Substitutions in an antibody Fv against a DUF4326 protein

The target was the DUF4326 domain-containing protein of Vapseptimavirus VAP7.

Target sequence: MAKCKAVHKNFNKYDVYIGRGGMWGNYAFEEGMTRSQAIAAYEKYLLADELLMAQLPTLIGKRLGCYCRREDDPTKSKPCHGDIIAKYVNRLGNPFFKSFTKRIMGLHRKHFPNSGVTIP

Starting Fv, with heavy (HC) and light (LC) chains each numbered sequentially: VH: QVQLVQSGGGVVQPRRSLRLSCAASGFTFSHYFMHWVRQAPGKGLEWVAVILHNPGHTYYADSVKGRFTVSRDNSKNTLYLQMNSLRAEDTSVYYCARDHSLPLPSGYYTYTIDTWGQGTLVTVSS VL: QPVLTQPPSASGSPGQRVTISCSGSSSDIGDLDINWYQQLPGTAPKLLIYSDDNRPSGVPDRFSGSKSGTSASLAISGLQSEDEAVYYCAALGESLNSPAVFGGGTKLTVL

Computed backbone of the complex, before any changes:
């Protein structure tokens, strides 16, 4: 199963925009935070948001477009909140995270009852 | 059908308050960011506020910060704008609008304000 | 946050092609998705073009968008009298304080 990952939208093909203005923006960021603090704040924000968690199955295998990660030039690549999104997406269907997968698929079906999305 | 039906406008005196409502139908309201955009008579469009699907997250234009509050009741499919300390320059038609994902030819999606309410006039006059 | 500048007016005769420009205050417009809205007299704005050059369903193909460098353009071919409206460009920005910025609008007169 292809892994979800963050890529730079201007230098890579991507499937889902995750910057500000869209659903997946880091709205936990506050002025004055370091990059590390903003990423940690996003993790808490993501885990607390039922609708975002319910949508994680839609991101399986997708490239998440941001301004941080650089597949084309790893020396300029920086961590971002897209790494947090990808971390939790990539747990879906992993046998070490069965209870997580069950919870997320339950949320997905609650919010998107007509979705055909499944986890192998 | 996607619809946004607005209410609550009128004529008010400066420094008074008014609350606008925007009733949504034809889509799962709780899944979408919602915007307010205003237009002074004979003037252009000015973005005012956005509220995320998560009602605790709101952002405002500098011209209204501290005076206006956007809110939503997802159980009633309704968006609100509470306008306090109104000024003559707040006189405008106020539009609510939906932020929605639209497909690109590449197969990617982008976010766009795609659907607008009919507008409601607020006149601030002494 | 960018400032979007449009000419205040434009005109054309029926059947002609007109273009309406939208330029940014800096080179940053190239990184932004530019939308175009049509506002017919007395009505709410209607989405005409999104993400520089894409038409939503129901918008005729005589409306087209493009972006090059620091400037975006809306082109209307086969101009019709019902195209008389105000046209706004807008940028969906990455700023939390202004996730949408509108140009000043261009009033199109059909002669």
């Amino acid at each position: 199963m292809a892994k979800c990952k963050a890529v730079h939208k201007n230098f890579n093909k991507y499937d889902v925009y995750i910057g500000r203005g869209g659903m997946w923006g880091n709205y936990a960021f506050e002025e004055g935070m370091t990059r590390s603090q903003a990423i940690a704040a996003y993790e808490k924000y993501l885990l607390a948001d039922e609708l975002l968690m319910a949508q994680l199955p839609t991101l399986i295998g997708k490239r998440l477009g941001c301004y941080c990660r650089r597949e084309d030039d790893p020396t300029k690549s920086k961590p971002c909140h897209g790494d947090i999104i990808a971390k939790y997406v990539n747990r879906l269907g992993n046998p070490f995270f069965k209870s997580f997968t069950k919870r997320i698929m339950g949320l997905h079906r609650k919010h998107f009852p007509n979705s055909g999305v499944t986890i192998p | 059908q996607v619809q946004l039906v607005q209410s609550g406008g009128g004529v008010v005196q400066p420094r008074r308050s008014l609350r606008l409502s925007c009733a949504a139908s034809g889509f799962t309201f709780s899944h979408y960011f919602m915007h307010w955009v205003r237009q002074a008579p004979g003037k252009g469009l000015e973005w005012v506020a956005v509220i995320l699907h998560n009602p605790g997250h709101t952002y405002y234009a500098d011209s209204v910060k501290g005076r206006f509050t956007v809110s939503r009741d997802n159980s009633k499919n309704t968006l609100y704008l509470q306008m306090n300390s109104l000024r003559a320059e707040d006189t405008s038609v106020y539009y609510c609008a939906r932020d929605h994902s639209l497909p690109l030819p590449s197969g990617y999606y982008t976010y766009t304000i795609d659907t607008w309410g009919q507008g409601t006039l607020v006149t601030v006059s002494s | 946050q960018p400032v979007l500048t449009q000419p205040p007016s434009a005109s054309g005769s029926p059947g002609q092609r007109v273009t309406i420009s939208c330029s940014g205050s800096s080179s940053d417009i190239g990184d932004l998705d530019i939308n175009w809205y049509q506002q017919l007299p007395g009505t709410a704005p209607k989405l005409l073009i999104y993400s520089d050059d894409n038409r939503p369903s129901g918008v005729p193909d005589r409306f087209s968008g493009s972006k090059s460098g620091t400037s975006a353009s809306l082109a209307i071919s086969g101009l019709q009298s019902e195209d008389e409206a105000v046209y706004y460009c807008a940028a969906l920005g990455e700023s939390l304080n202004s996730p949408a910025v509108f140009g000043g609008g261009t009033k199109l007169t059909v002669l």

All structures and outcomes here were computed, and none was measured experimentally.

Round 1 changed HC Leu52 to Val and LC Glu94 to Trp. The leucine had rested against target Tyr27, while the glutamate had hydrogen-bonded to target Tyr17 and Tyr67. In the model, the pair left the Fv far worse at binding, so the starting design remained the incumbent, the best so far. The variant could not be placed reliably. A shortened hydrophobic side chain or a lost carboxylate might have been responsible.

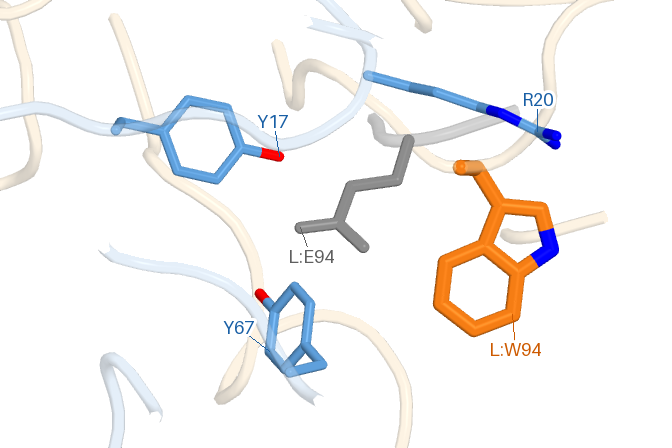
LC Glu94 to Trp laid onto the earlier pose, with the old side chain gray, the new one orange, and target Tyr17, Arg20 and Tyr67 blue. Only one of the repeated predictions is pictured each time, with dashes for its possible hydrogen bonds; a bond that most other predictions lack is treated as absent in the text.

Round 2 changed HC Asp99 to Phe and LC Asp31 to Gly. The aspartates had only grazed target Gly21 and Tyr67, respectively. Predicted affinity improved, and this design became the incumbent. HC Phe99 lay against target Gly21, and the backbone of LC Gly31 hydrogen-bonded to target Lys9. The exposed backbone of a target glycine may have suited a flat ring, while the new LC glycine may have let its loop adjust. Neither substitution could be credited alone.

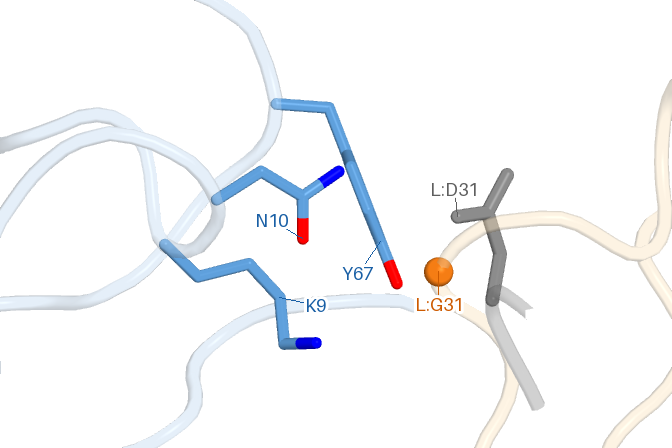
LC Asp31 to Gly, with target Lys9, Asn10 and Tyr67.

Round 3 changed HC Phe99 to Pro and HC Tyr111 to Glu. Between them, these CDR-H3 rings had covered target Gly21, Gly22 and Met23. The modelled hold became far looser, and the incumbent stayed. No dependable structure emerged, but proline may have distorted the loop, and a charge beside methionine would probably have been costly to bury.

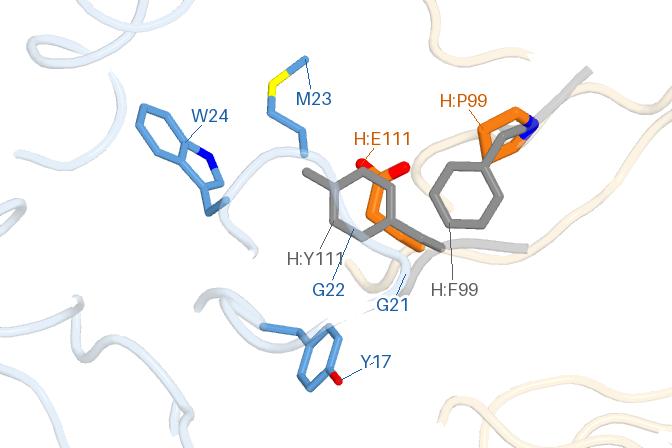
HC Tyr111 to Glu and HC Phe99 to Pro, with target Gly21, Gly22 and Met23.

Round 4 changed HC His31 to Phe and LC Asp33 to Glu. The histidine, in CDR-H1, had nestled against target Leu51, His111 and Phe112; the aspartate had no lasting contact. The model rated the variant far worse at binding, and it was dropped. Its placement was uncertain, though the histidine's site may have needed a smaller or more polar ring despite its hydrophobic neighbors.

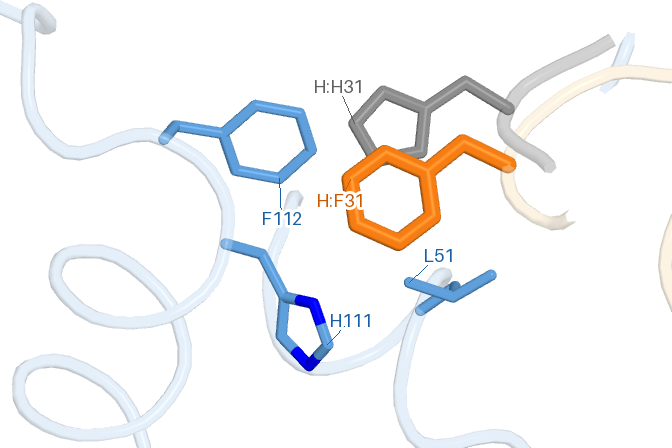
HC His31 to Phe, with target Leu51, His111 and Phe112.

Round 5 combined HC Leu52 to Tyr, HC Tyr108 to Asn, LC Gly31 to Ser and LC Ser95 to His. The leucine had touched target Tyr27, the tyrosine target Tyr14 and Asp15, and the glycine target Lys9; the serine had no regular partner. Predicted affinity fell sharply, and the incumbent stood. Lost aromatic packing against target Tyr14 was one possible cause, with no trustworthy structure to check it against.

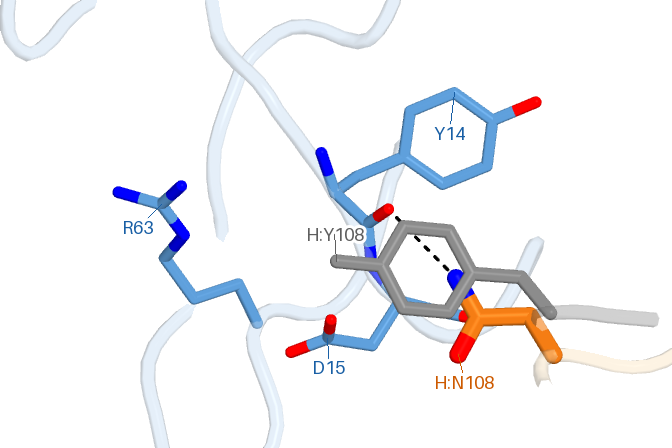
HC Tyr108 to Asn, with target Tyr14, Asp15 and Arg63.

Round 6 changed HC Phe33 to His and HC Tyr111 to His. Both rings had pressed on target Gly22 and Met23, the phenylalanine also on target Tyr27. The computed grip was much looser, and neither change was kept. The variant found no settled position; smaller, more polar rings perhaps covered the methionine poorly.

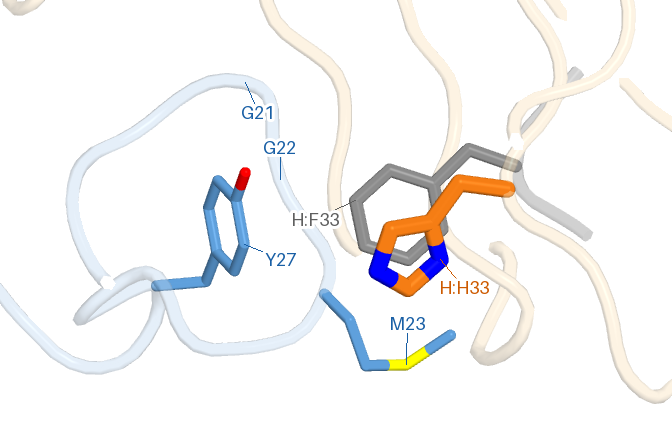
HC Phe33 to His, with target Gly22, Met23 and Tyr27.

Round 7 combined HC Asn54 to Pro, HC Phe99 to Tyr, HC Tyr111 to Asn and LC Leu32 to Tyr. The asparagine had brushed target Asp49, the rings had covered target Gly21 through Met23, and the leucine had no consistent contact. In the model, binding appeared far worse, so the incumbent remained. No clear complex formed, and losing the ring at HC 111 was only one candidate explanation.

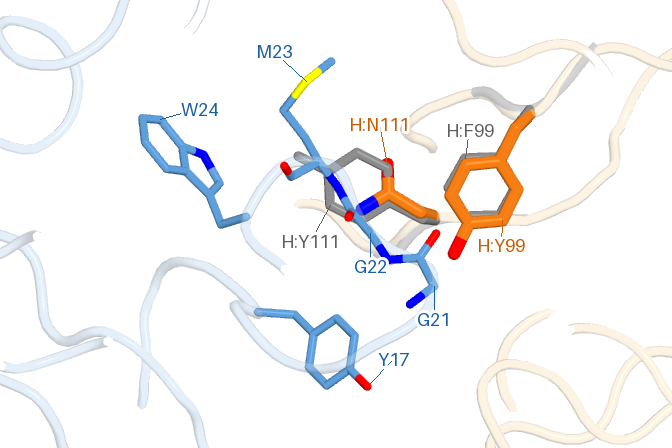
HC Tyr111 to Asn and HC Phe99 to Tyr on the earlier pose, with target Gly21, Gly22 and Met23.

Round 8 combined HC Tyr108 to Asp, HC Tyr111 to Trp, LC Ser95 to Gly and LC Leu96 to Glu. The tyrosines had met target Tyr14, Asp15, Gly22 and Met23, the leucine target Arg20, and the serine nothing steadily. Computed affinity worsened greatly, and the set was discarded. The geometry was unresolved, but the new aspartate may have repelled target Asp15, or tryptophan may have been too bulky.

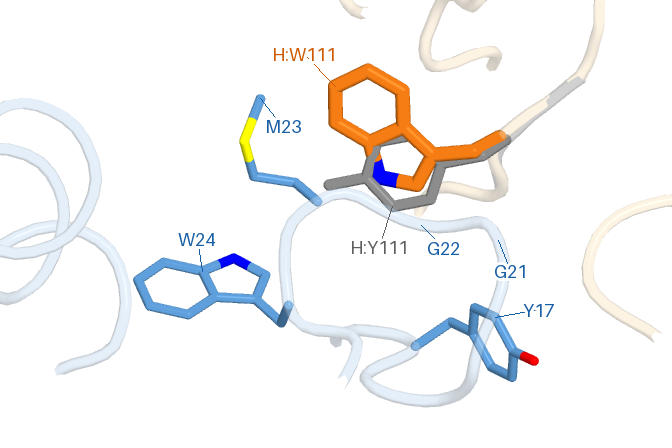
HC Tyr111 to Trp on the earlier pose, with target Tyr17, Gly22 and Met23.

Round 9 combined HC Leu52 to Trp, HC Phe99 to Gln, LC Gly31 to Val and LC Leu92 to Gln. Their respective target partners had been Tyr27, Gly21, Lys9 and, faintly, Tyr17. The predicted hold was far looser, leaving the incumbent in place. Branched valine may have disturbed the backbone bond to target Lys9, although the model offered no credible arrangement to inspect.

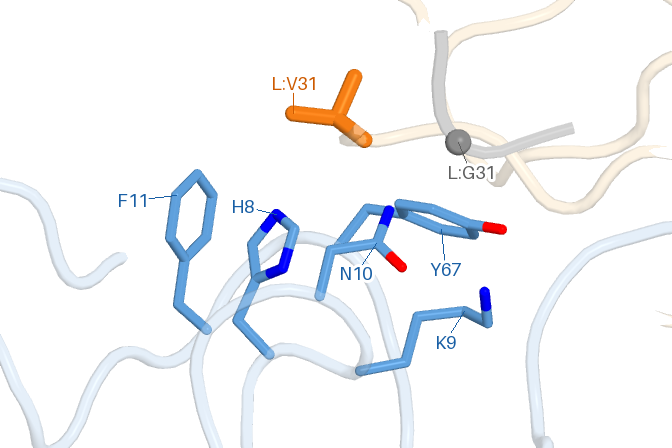
LC Gly31 to Val, with target Lys9, Asn10 and Tyr67.

Round 10 changed HC His31 to Tyr, His57 to Leu, Tyr108 to Val and Tyr111 to Asp. The histidines had touched the target's Leu51 patch and Tyr45, respectively, and the tyrosines its loops around Asp15 and Met23. The model made this a far worse binder, and it was set aside. It had no dependable placement, plausibly because so much ring packing changed at once.

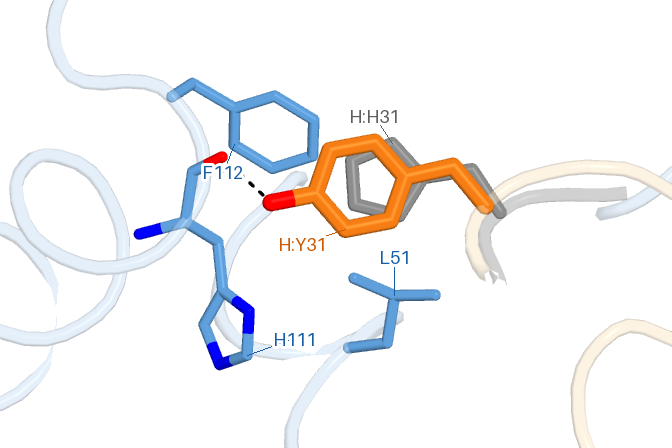
HC His31 to Tyr, with target Leu51, His111 and Phe112.

Round 11 changed HC Tyr59 to Val and LC Glu94 to Tyr. The tyrosine had leaned on target Tyr27 and hydrogen-bonded to its backbone; in this incumbent, the glutamate only skimmed target Arg20. Predicted affinity dropped steeply, and the incumbent stayed. New contacts could not be assigned, but valine's short reach and lack of a hydroxyl may have mattered.

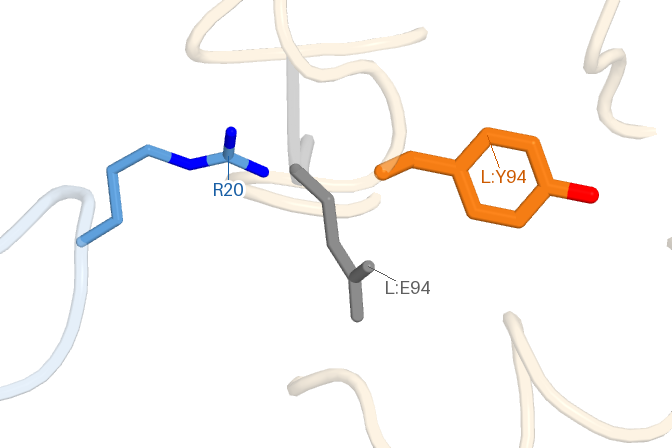
LC Glu94 to Tyr on the earlier pose, with target Arg20.

Round 12 changed HC His57 to Ser and LC Leu32 to Met. The histidine, in CDR-H2, had lain against target Tyr45, while the leucine had no stable contact. The modelled grip loosened greatly, and the pair was dropped. With the complex uncertain, lost packing on target Tyr45 was the simplest guess, though an indirect effect of methionine remained possible.

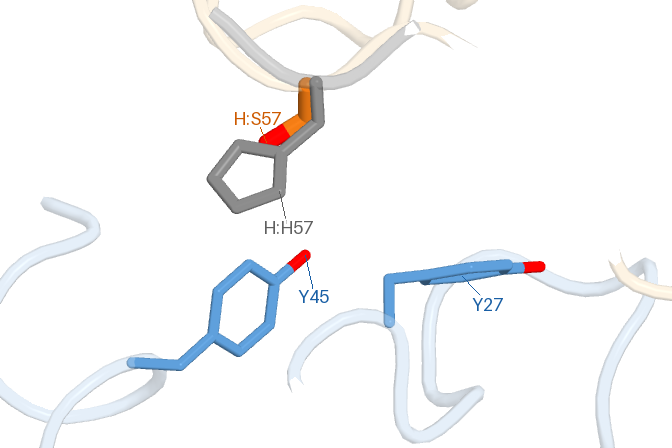
HC His57 to Ser, with target Tyr27 and Tyr45.

Round 13 changed HC Phe99 to Asn and HC Tyr109 to Gln. The phenylalanine had covered target Gly21, and the tyrosine had scarcely reached target Asp15 and Tyr17. In the model, the variant appeared far better at binding and became the incumbent. HC Asn99 hydrogen-bonded to the backbone of target Gly21, and HC Gln109 paired backbone to backbone with target Asp15 and Tyr17. Satisfying exposed backbone groups probably helped, with any contribution from the glutamine side chain likely indirect.

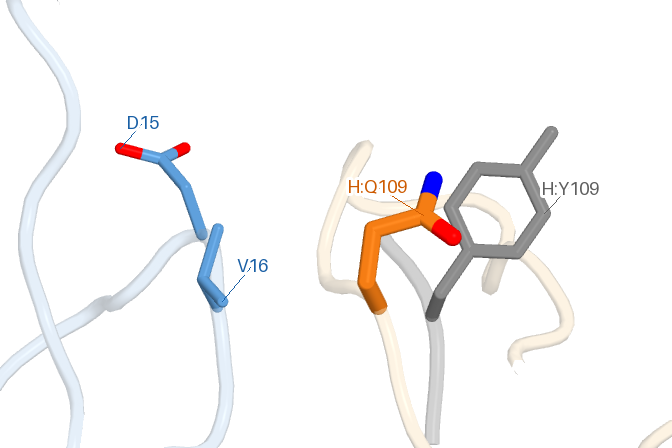
HC Tyr109 to Gln, with target Asp15 and Val16.

Round 14 changed HC Phe33 to Tyr, Tyr108 to Trp, Gln109 to Ser and Tyr111 to Ala. The phenylalanine had touched target Gly22, Met23 and Tyr27, and the CDR-H3 residues had lined target Tyr14, Asp15, Tyr17, Gly22 and Met23. Computed affinity worsened sharply, and nothing was carried forward. No reliable structure resulted; alanine may have left a cavity, or the enlarged rings may have crowded their sites.

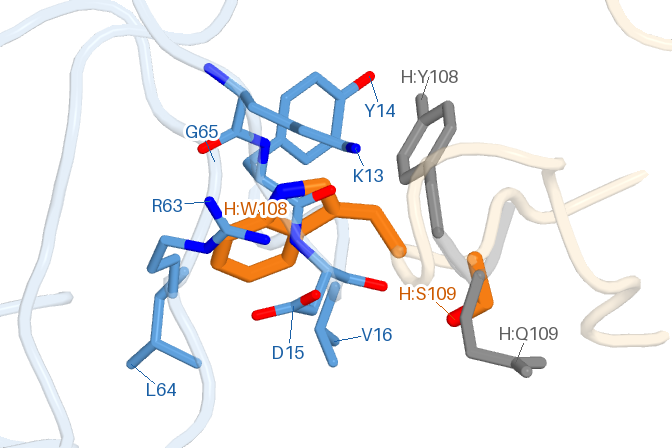
HC Tyr108 to Trp and HC Gln109 to Ser on the earlier pose, with target Tyr14, Asp15 and Val16.

Round 15 combined HC Asn99 to Phe, HC Pro103 to Ile, HC Gln109 to Tyr and LC Pro99 to Ala. The asparagine had bonded to the target backbone at Gly21, and the glutamine at Asp15 and Tyr17; neither proline had a persistent contact. The predicted hold tightened, making this the incumbent.

HC Tyr109 kept the backbone pairing with target Asp15, lay against target Val16 and hydrogen-bonded to target Thr58, whereas HC Phe99 only grazed target Gly21. Elsewhere, HC His31 gained a hydrogen bond to target His111, HC Tyr111 bonded to the backbone of target Tyr17, and HC His57 reached target Tyr27, while HC His53 lost target Met23. Because both round 13 substitutions were reversed, only the proline replacements separated this design from that of round 2. Neither touched the target steadily, so one or both probably let the CDR3 loops settle differently.

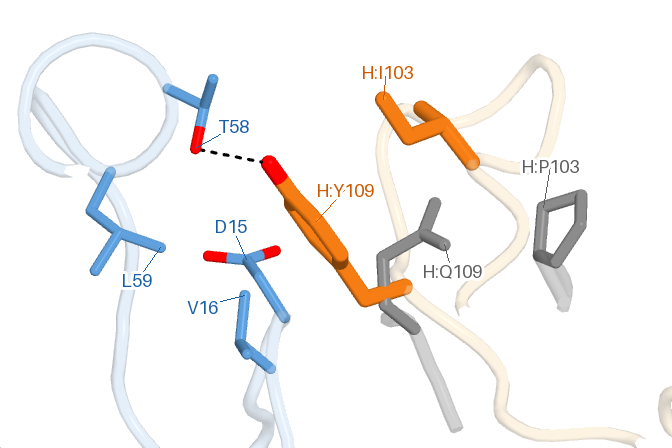
HC Gln109 to Tyr and HC Pro103 to Ile, with target Asp15, Val16 and Thr58.

Round 16 changed HC His53 to Asn and LC Glu94 to Asn. The histidine had hydrogen-bonded to target Asp49 and touched target Leu51 and Leu52. The glutamate had formed a salt bridge with target Lys9, rested on target Tyr17 and hydrogen-bonded to target Tyr67. In the model, binding appeared far worse, and the incumbent stood. The placement was unreliable, but short, neutral asparagine probably could not replace the ring's packing, the glutamate's charge, or both.

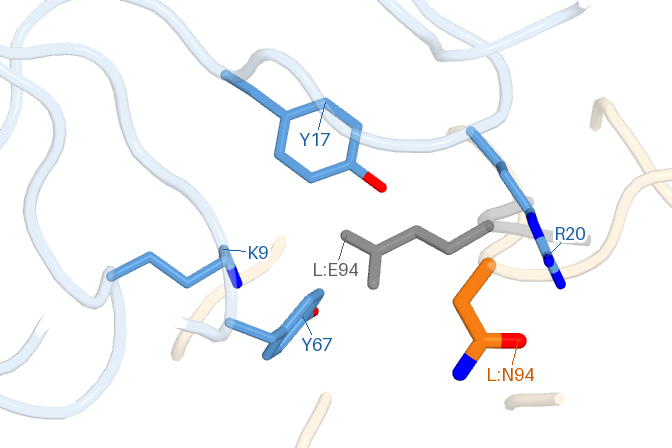
LC Glu94 to Asn on the earlier pose, with target Lys9, Tyr17 and Tyr67.

The best design came from round 15 and was predicted to bind far better than the start. It carried HC Asp99 to Phe, HC Pro103 to Ile, LC Asp31 to Gly and LC Pro99 to Ala.

Its sequence: VH: QVQLVQSGGGVVQPRRSLRLSCAASGFTFSHYFMHWVRQAPGKGLEWVAVILHNPGHTYYADSVKGRFTVSRDNSKNTLYLQMNSLRAEDTSVYYCARFHSLILPSGYYTYTIDTWGQGTLVTVSS VL: QPVLTQPPSASGSPGQRVTISCSGSSSDIGGLDINWYQQLPGTAPKLLIYSDDNRPSGVPDRFSGSKSGTSASLAISGLQSEDEAVYYCAALGESLNSAAVFGGGTKLTVL

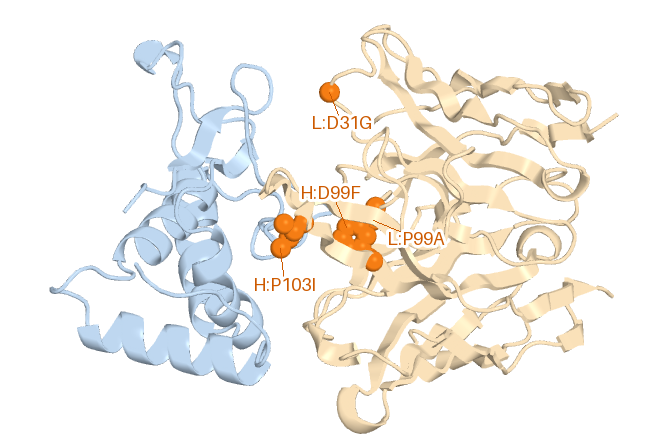
The whole final complex, with the target pale blue, the binder pale orange, and side chains differing from the start as orange spheres.

The predictions favored aromatic packing and backbone hydrogen bonds along the target's loop from Tyr14 to Met23, supplied by HC Phe33, Tyr108, Tyr109 and Tyr111. Against the target's helices they favored compact, polar rings, the histidines at HC 31, 53 and 57. Around target Tyr27 they favored the hydrophobic surfaces of HC Leu52, HC Tyr59 and LC Leu96, and near target Lys9, the acid of LC Glu94. Phe or Asn at HC 99, Gly at LC 31, and replacement of the prolines at HC 103 and LC 99 all featured in predicted gains.

The predictions argued against replacing HC Leu52, Tyr108 or Tyr111, the contacting histidines, or LC Glu94, whether with larger or smaller side chains. Every such variant had far weaker modelled binding, although substitutions always came in groups, so no single position was shown to be essential.